Scientist: The target is an anti-sigma-factor antagonist from Acidothermus: MTTMTADSLGSVSTTVLADGIVVRLGGSLDAASLPELRAALLTERPEGRDDVLVDASRVTEVHERALAILVAAVSWAEQTGGRLQFAAMSPALAETARYFAVHDLLPLLPGPGGRAERAALTVAGDGC

The starting nanobody, numbered sequentially along its chain, is: QVQLVETGGGLVQAGGSLRLSCVASGGNVIIVTMGWFRQAPGKERDFVAGIGWKSGETYYQDSVKGRFTISRDNAKNTVYLQMNSLKPEDTAVYYCKADFISLDDEPYFVDVWGRGTLVTVSS

In silico complex, binder last:
């Protein structure tokens, strides 16, 4: 139960490149975001565009179901011969991924804006 | 539907060793973590050991560190618990637990427990 503003709304935008796509995520990724997330991340792609780069630097909140889609998208990209990587993650996304013990399942490119953390296995099991 | 099947329980003399196995099968899933819990008679179910499925990072309850080792075989969807230097207080039903993301319809987090395997350590 939170006050919603235009700045807090989840956003998903996609830029198509010659050999992949860039997906930019922002705001609060919740139940309202799921159709857009699935469409951007869990759909069949044209040949030669199997690589996905995700910029999640502006995500202010990520709900459980949205996080599950992000993890599923990494697996989906690998199954189709590509890969999905994060160019950046916000602290909110990183903290939630650690809470659910999926931080090691979300590949982060090395770089100044990136953050890689490992969560304790027991936290995820207990944090259901 | 994911199912977990534990094996390897039994009766062992204090100071002895046992190796528990848990095989995950079925379901369209991404395994996040697997681990072991135990429930001694008259007590609540307690965490024993866990392992991150992709990373291989391990966690242990303090009372079992140095004596128990968790490991996994990703190709066989199997987690193991090697229990050495067993003590009578290790007597319990040992449960395998897996946390995963179900890929049926919409992805979501879910966990599953095995039915348990009894370990009895005699003095």
């Amino acid at each position: 139960m939170t006050t919603m503003t235009a700045d807090s709304l989840g956003s998903v935008s996609t830029t198509v490149l010659a050999d992949g796509i860039v997906v930019r995520l922002g705001g609060s990724l919740d139940a309202a975001s799921l159709p857009e997330l699935r469409a951007a991340l869990l759909t069949e792609r044209p040949e030669g565009r199997d690589d996905v780069l995700v910029d999640a630097s502006r995500v202010t909140e990520v709900h459980e179901r949205a996080l599950a889609i992000l993890v599923a998208a990494v697996s989906w990209a690998e199954q189709t011969g590509g890969r999905l990587q994060f160019a950046a993650m916000s602290p909110a996304l990183a903290e939630t991924a650690r809470y659910f013990a999926v931080h090691d399942l979300l590949p982060l490119l090395p770089g100044p804006g990136g953050r890689a953390e490992r969560a304790a296995l027991t936290v995820a099991g207990d944090g259901c | 539907q994911v199912q977990l099947v534990e094996t390897g329980g039994g009766l062992v003399q204090a100071g002895g060793s046992l190796r528990l196995s848990c095989v995950a099968s079925g379901g369209n899933v991404i395994i996040v973590t697997m681990g072991w819990f135990r429930q001694a008679p008259g007590k609540e179910r307690d965490f024993v050991a866990g392992i991150g499925w992709k990373s291989g990072e391990t966690y242990y309850q303090d009372s079992v560190k140095g004596r128990f080792t968790i490991s996994r075989d990703n190709a066989k969807n199997t987690v193991y618990l090697q229990m050495n230097s067993l003590k009578p207080e290790d007597t319990a039903v040992y449960y395998c637990k897996a946390d995963f993301i179900s890929l049926d319809d919409e992805p979501y987090f879910v966990d599953v427990w095995g039915r348990g395997t009894l370990v009895t350590v005699s003095s």

Colleague: All the structures and binding outcomes here are computed, not measured.

Scientist: Is the nanobody variant with Ile31→Arg and Asp104→Thr bad news for binding?

Colleague: No, the prediction is good news, and it becomes the parent for further edits. In CDR1, Ile31 has no steady contact, while Arg31 just grazes target Leu105. Binder position 104, in CDR3, makes no lasting contact either way. Such sparse contacts don't explain the gain.

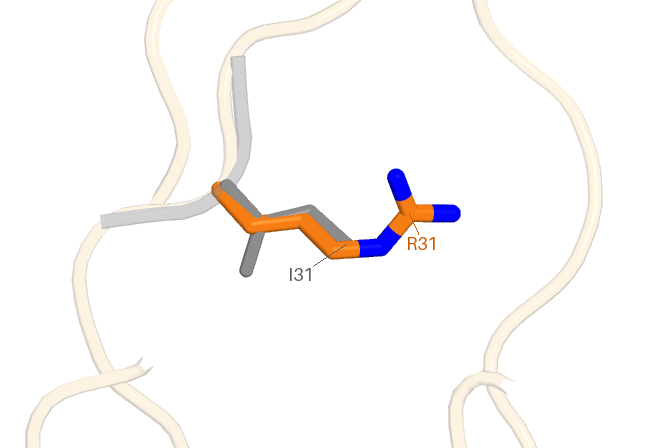
Ile31→Arg, with the old side chain gray and the new orange; target residues, blue in close-ups, are too distant to appear here. Here and below, any dashes link polar atoms that lie close in one sampled model; the text follows the consensus of the predictions, so the two can differ.

Scientist: Do Ile30→Val and Glu106→Asp give the target a stronger partner than the parent?

Colleague: No, a weaker one is predicted, so the parent stays. In CDR1, Ile30 rests against target Val71, Ala72 and Ser75, whereas valine reaches only Val71. In CDR3, Glu106 packs and forms a salt bridge with target Arg38; aspartate loses the packing but pairs with both Arg38 and Arg65. The pose also shifts, making the cause hard to assign.

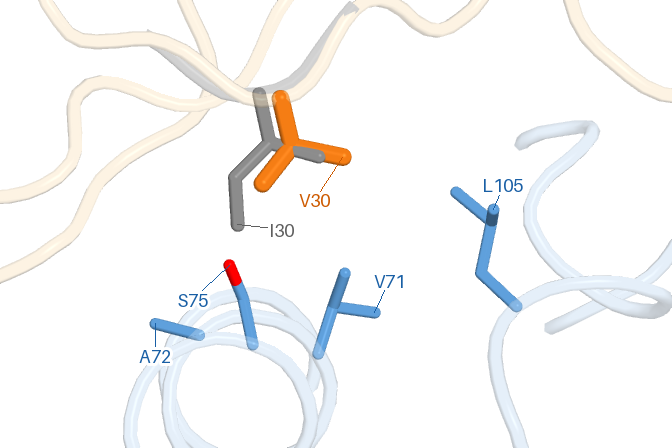
Ile30→Val beside target Val71, Ala72, Ser75 and Leu105.

Scientist: Is binding diminished in the variant with Gly52→Leu and Glu106→Asp?

Colleague: No, it is predicted to be enhanced, and both edits carry forward. In CDR2, Leu52 brushes target Ala101, His103 and Asp104, where glycine has no steady contact. Binder Asp106 this time keeps both the packing and the salt bridge with target Arg38, so the shorter acid can serve. Leucine may fill a little empty space, though its contribution isn't isolated.

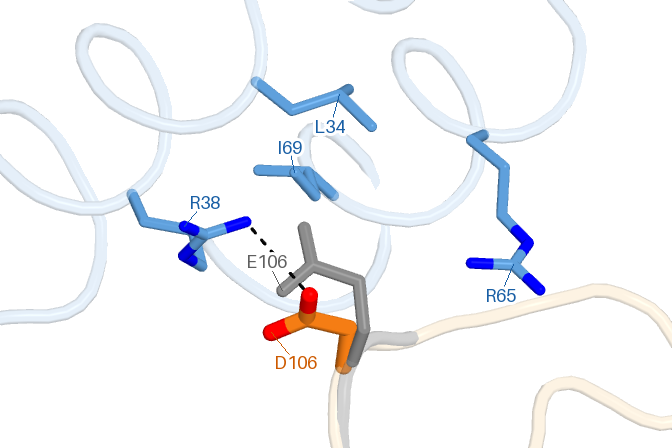
Glu106→Asp with target Leu34, Arg38, Arg65 and Ile69.

Scientist: If I pass over Lys54→Asn, Ser55→Asn, Pro107→Ile and Phe109→Met, do I miss a better binder?

Colleague: No, predicted binding declines sharply. In the parent, Lys54 lies against target Leu105, and Ser55 hydrogen-bonds to target Asp104. The binder's Pro107 nestles among target Leu42, Ala68, Ile69 and Ala72, and its Phe109 among target Glu64, Leu67, Ala68, Phe100 and Val102. The variant has no reliable pose, so I can only infer that disturbing CDR2 and CDR3 together removes too much support.

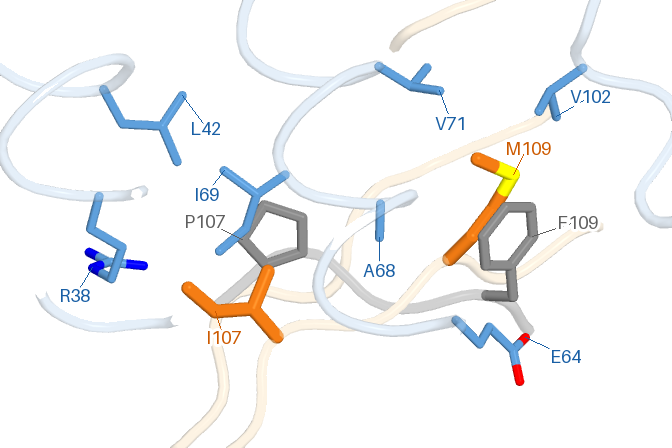
Phe109→Met and Pro107→Ile among target Arg38, Leu42, Glu64, Ala68, Ile69, Val71 and Val102.

Scientist: Do Arg31→Asn, Leu52→Thr, Pro107→Ala and Phe109→Tyr push affinity up or down?

Colleague: Far down, in the prediction, and the variant can't be placed with confidence. The parent's Arg31 and Leu52 only skim the target, so its well-packed Pro107 and Phe109 are the likelier losses. Alanine gives up proline's rigid ring, and tyrosine brings a hydroxyl to a largely nonpolar patch.

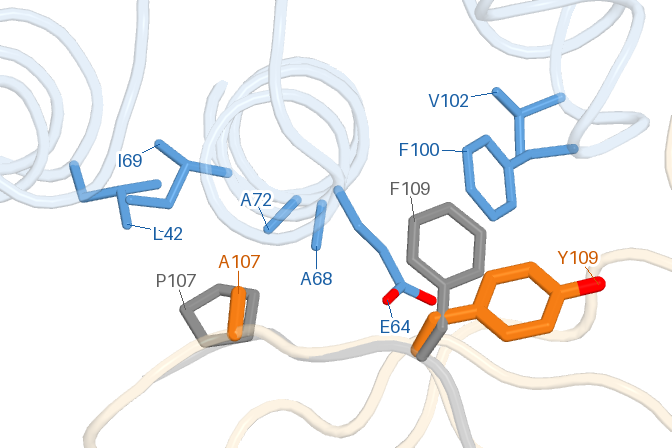
Phe109→Tyr and Pro107→Ala among target Leu42, Glu64, Ala68, Ile69, Ala72, Phe100 and Val102.

Scientist: Are Ile101→Val and Ser102→Val, in CDR3, bad news for binding?

Colleague: Yes, they are predicted to weaken it. Binder position 101 still meets target Ala68 and Val71, and position 102 has no steady contact before or after. Target Ala72 exchanges binder Ile30 for Leu103 as its neighbor. These small changes offer no clear explanation.

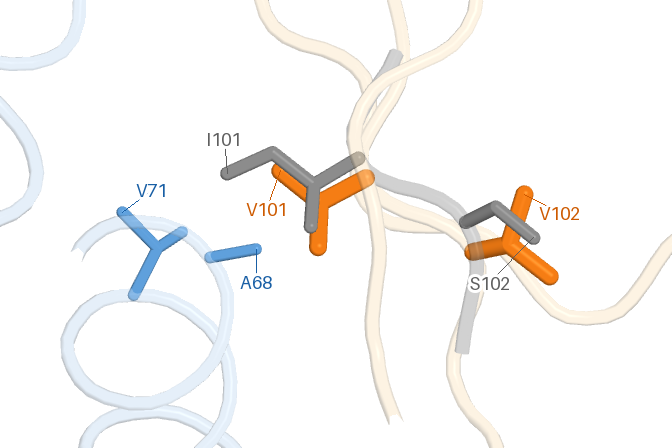
Ile101→Val and Ser102→Val near target Ala68 and Val71, with the old binder laid onto the new pose.

Scientist: Do Ile30→Val and Ile101→Val make a stronger partner than the parent?

Colleague: No, an equivalent one is expected, so the parent stands. Binder Val30 keeps only target Val71, while Val101 retains target Ala68 and Val71. Binder Asp106 loses its packing against target Arg38, but Leu103 picks up target Ala72, perhaps compensating.

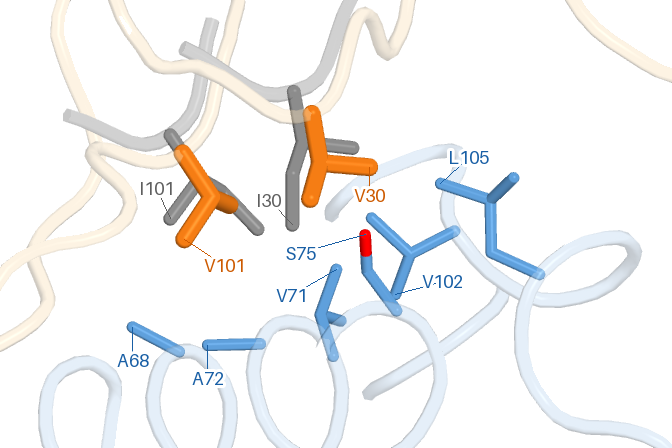
Ile30→Val and Ile101→Val with target Ala68, Val71, Ala72, Ser75, Val102 and Leu105.

Scientist: Is binding diminished with Ile30→Val and Asp99→Thr?

Colleague: No, modelled binding is about level, and neither edit is kept. Isoleucine's packing gives way to glancing contacts with target Val71, Ser75 and Leu105. Position 99, in CDR3, has no steady partner in either form. Again binder Leu103 gains target Ala72 as Asp106 loses packing against target Arg38.

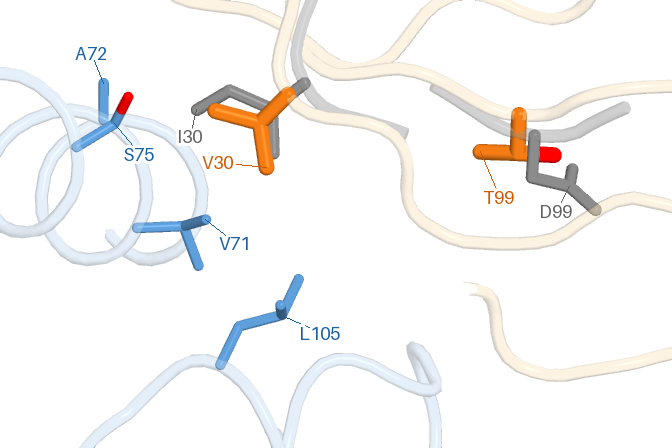
Ile30→Val and Asp99→Thr with target Val71, Ala72, Ser75 and Leu105.

Scientist: Would skipping Ile30→Val with Ser102→Val mean missing a better binder?

Colleague: No, it is predicted to bind about the same, leaving the parent in place. Binder Val30 gives up target Ala72 and Ser75, and position 102 still finds no partner. Those losses may be offset by binder Leu103 reaching Ala72 and a backbone hydrogen bond from Pro107 to target Arg65.

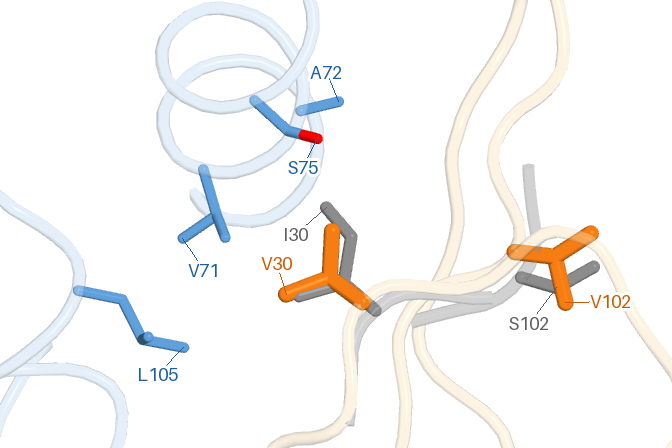
Ile30→Val and Ser102→Val with target Val71, Ala72, Ser75 and Leu105.

Scientist: Which way do Leu52→Arg and Pro107→Thr move affinity?

Colleague: Steeply down, as computed. Arginine replaces leucine's light touches with hydrogen bonds to target His103 and the Ala101 backbone. But threonine keeps only target Ala68 and Ile69, losing Leu42 and Ala72, and binder Asp106 stops packing against target Arg38. My inference is that the new bonds can't make up for proline's fit against the nonpolar helical surface, though arginine could carry its own cost.

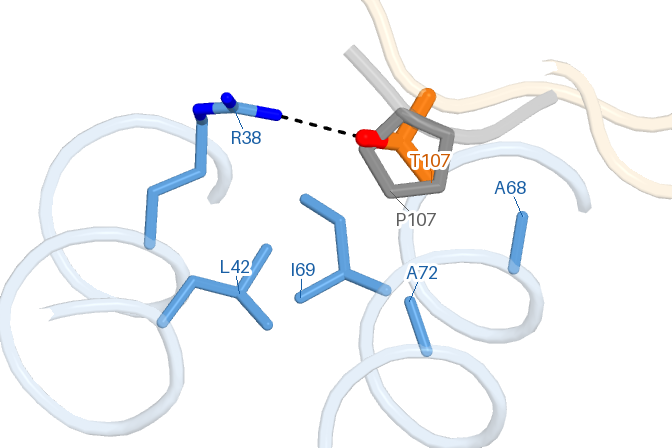
Pro107→Thr among target Arg38, Leu42, Ala68, Ile69 and Ala72.

Scientist: Is combining Ile30→Val, Ile101→Val, Ser102→Val and Val110→Ser bad news?

Colleague: No, it's good news for predicted binding, and all four enter the new parent. Binder Val30 narrows its contacts to target Val71, Val101 keeps target Ala68 and Val71, and Leu103 gains target Ala72. CDR3 positions 102 and 110 have no steady contacts before or after. Val110→Ser is the only unfamiliar edit, but the other three haven't appeared all together, so it can't take sole credit. The contacts leave this gain unexplained.

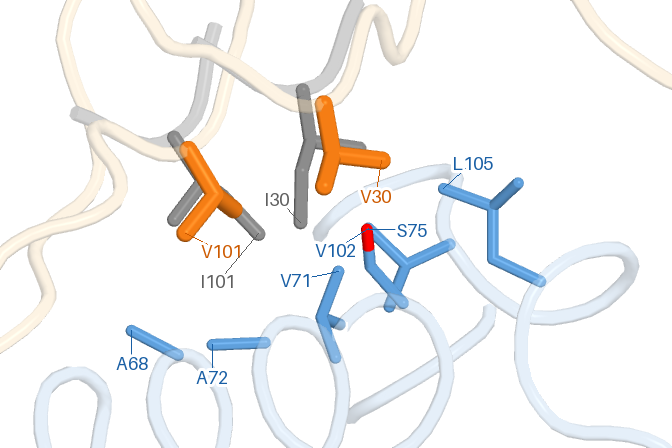
Ile30→Val and Ile101→Val beside target Ala68, Val71, Ala72, Ser75, Val102 and Leu105.

Scientist: Do Lys54→Arg and Tyr108→Arg give the target a stronger partner than this parent?

Colleague: No, a weaker one by prediction, so they are left behind. Binder Arg54 keeps lysine's contact with target Leu105 and adds target Asp104. In CDR3, however, Tyr108 lies against target Arg65, and its replacement puts two positive charges close together. Repulsion there plausibly outweighs the added contact.

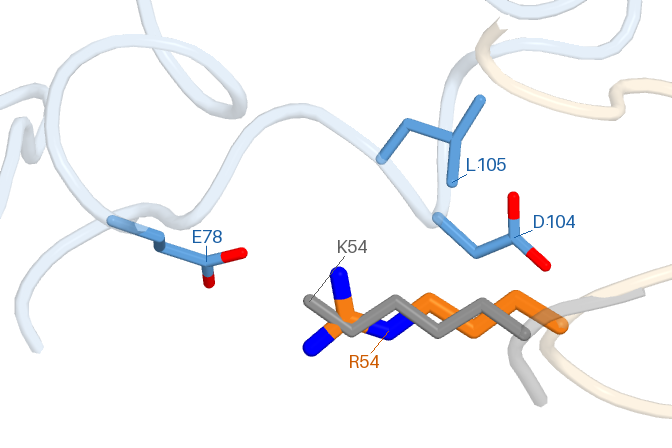
Lys54→Arg near target Glu78, Asp104 and Leu105.

Scientist: Is binding diminished in the Val30→Tyr, Leu52→His variant?

Colleague: Yes, modelled binding is diminished. Tyrosine extends beyond target Val71 to Ser75, Leu105 and Glu78, hydrogen-bonding to the last. Histidine sits against target Ala101, whereas leucine in this parent meets target Asp104. That aspartate also loses its hydrogen bond from the backbone of binder Ser55 and has the like-charged binder Glu57 nearby. The disturbance in CDR2 may cost more than tyrosine adds.

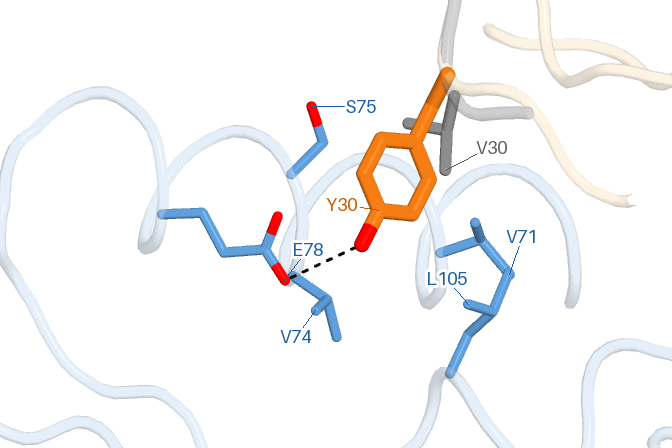
Val30→Tyr with target Val71, Val74, Ser75, Glu78 and Leu105.

Scientist: If I set aside Val30→Tyr with Ser55→Gly, am I missing a better binder?

Colleague: No, expected binding falls a long way, and no dependable pose emerges. The parent's Val30 touches target Val71, while its Ser55 holds target Asp104 through both backbone and side-chain hydrogen bonds. Glycine removes the hydroxyl and loosens the backbone, which could undo that hold, but the bulky tyrosine may contribute too.

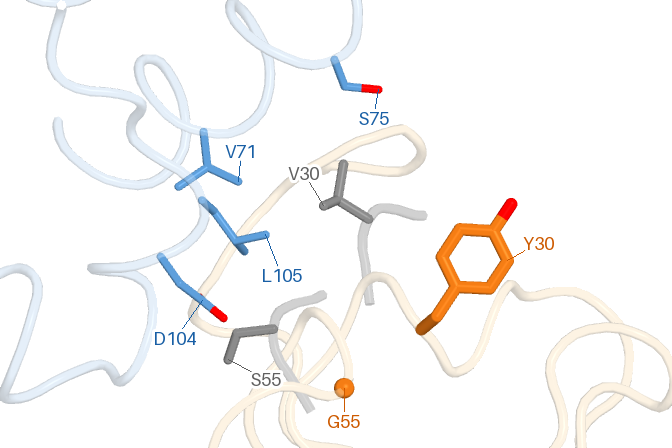
Val30→Tyr and Ser55→Gly, laid onto the parent's pose, with target Val71, Ser75, Asp104 and Leu105.

Scientist: Do Leu103→Ile, Asp106→Ala, Tyr108→Ala and Phe109→Met send affinity up or down?

Colleague: Down by a large predicted margin. Binder position 103 leaves target Ala72 and merely grazes Ser75 and Gln79. Ala106 can't form the salt bridge to target Arg38, although Ala108 still meets target Arg65. Met109 keeps most of phenylalanine's neighbors but loses target Val102. Several losses along CDR3 probably add up.

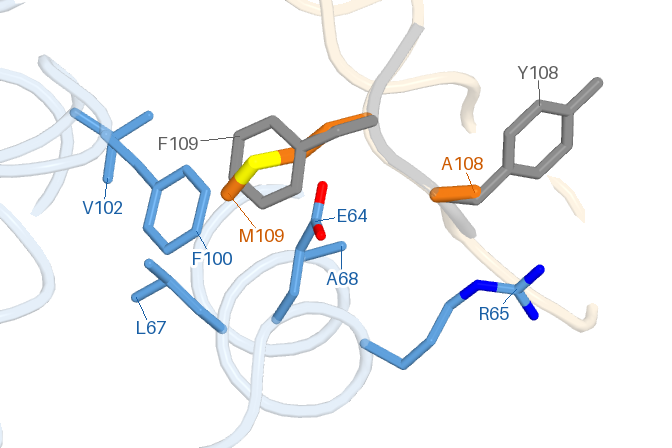
Phe109→Met and Tyr108→Ala among target Glu64, Arg65, Leu67, Ala68, Phe100 and Val102.

Scientist: Are Leu52→Tyr and Tyr108→Leu bad news for binding?

Colleague: Neither good nor bad, the prediction says, so the parent remains. Binder position 52 trades target Asp104 for Ala101 and His103, and Leu108 rests against target Arg65 as tyrosine does. Binder Val30 and Leu103 also gain target Leu105 and Ser75, respectively. An aromatic ring at 108 therefore seems dispensable.

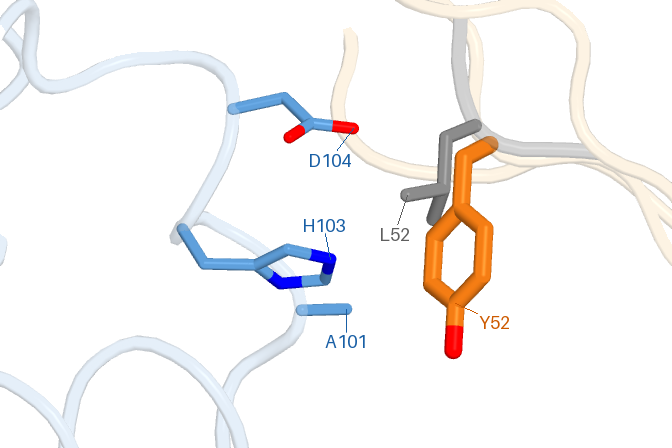
Leu52→Tyr beside target Ala101, His103 and Asp104.

Scientist: Do Thr33→Tyr, Ser55→Arg, Asp105→Arg and Tyr108→Phe make a stronger partner?

Colleague: No, a much weaker one is predicted. In CDR1, Tyr33 loses threonine's faint contact with target Ala101. In CDR3, position 105 still skims target Arg38 and Leu42, now with a positive charge, and Phe108 keeps target Arg65. Binder Arg55 swaps serine's hydrogen bonds for a salt bridge to target Asp104, while binder Glu57 ends up near that same acid. A salt bridge may be a poor substitute for serine's close fit, though no edit is isolated.

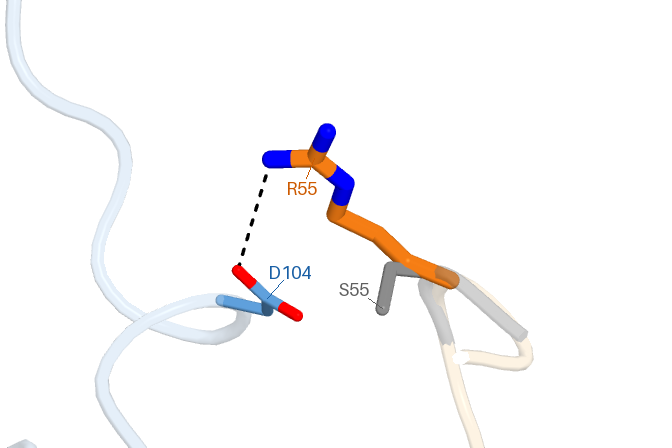
Ser55→Arg with target Asp104.

Scientist: Which design comes out best overall?

Colleague: The current parent, which is predicted to bind far better than the start. It carries Ile30→Val, Ile31→Arg, Gly52→Leu, Ile101→Val, Ser102→Val, Asp104→Thr, Glu106→Asp and Val110→Ser, and its interface is modelled with confidence.

Its sequence is: QVQLVETGGGLVQAGGSLRLSCVASGGNVVRVTMGWFRQAPGKERDFVAGILWKSGETYYQDSVKGRFTISRDNAKNTVYLQMNSLKPEDTAVYYCKADFVVLTDDPYFSDVWGRGTLVTVSS

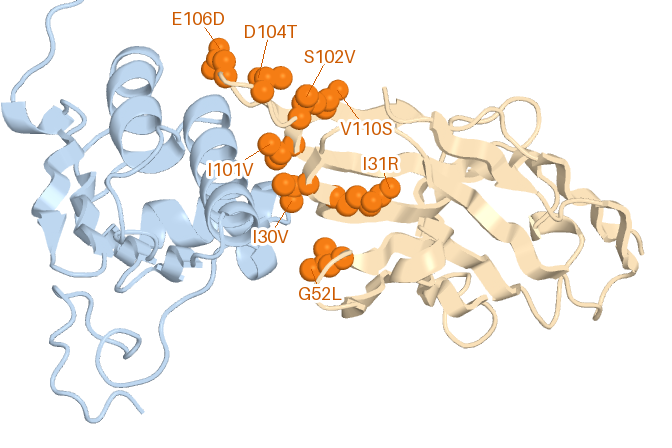
The whole final complex, with the target pale blue, the binder pale orange and side chains that differ from the start as orange spheres.

Scientist: So what does this target want from a binder?

Colleague: The predictions favor nonpolar packing against its helices around Ala68, Val71 and Ala72. Binder Pro107 and Phe109 appear central, supported by aliphatic side chains at 30, 101 and 103, while Val32 covers target Ala101 and Val102. Around that core, they favor an acid at binder 106 for target Arg38, and a small hydrogen-bonding serine at 55 for target Asp104, with binder Lys54 against target Leu105. Leucine and tyrosine both appear workable at binder 52 and 108, at least when exchanged together.

The predictions disfavor variants that replace binder Pro107, Phe109 or Ser55, remove the acid at 106, put a positive charge beside target Arg65, or bring binder Glu57 close to target Asp104. Because the edits come in groups, these preferences remain inferences, but preserving that core and its polar partners generally fares better than gaining new contacts at their expense.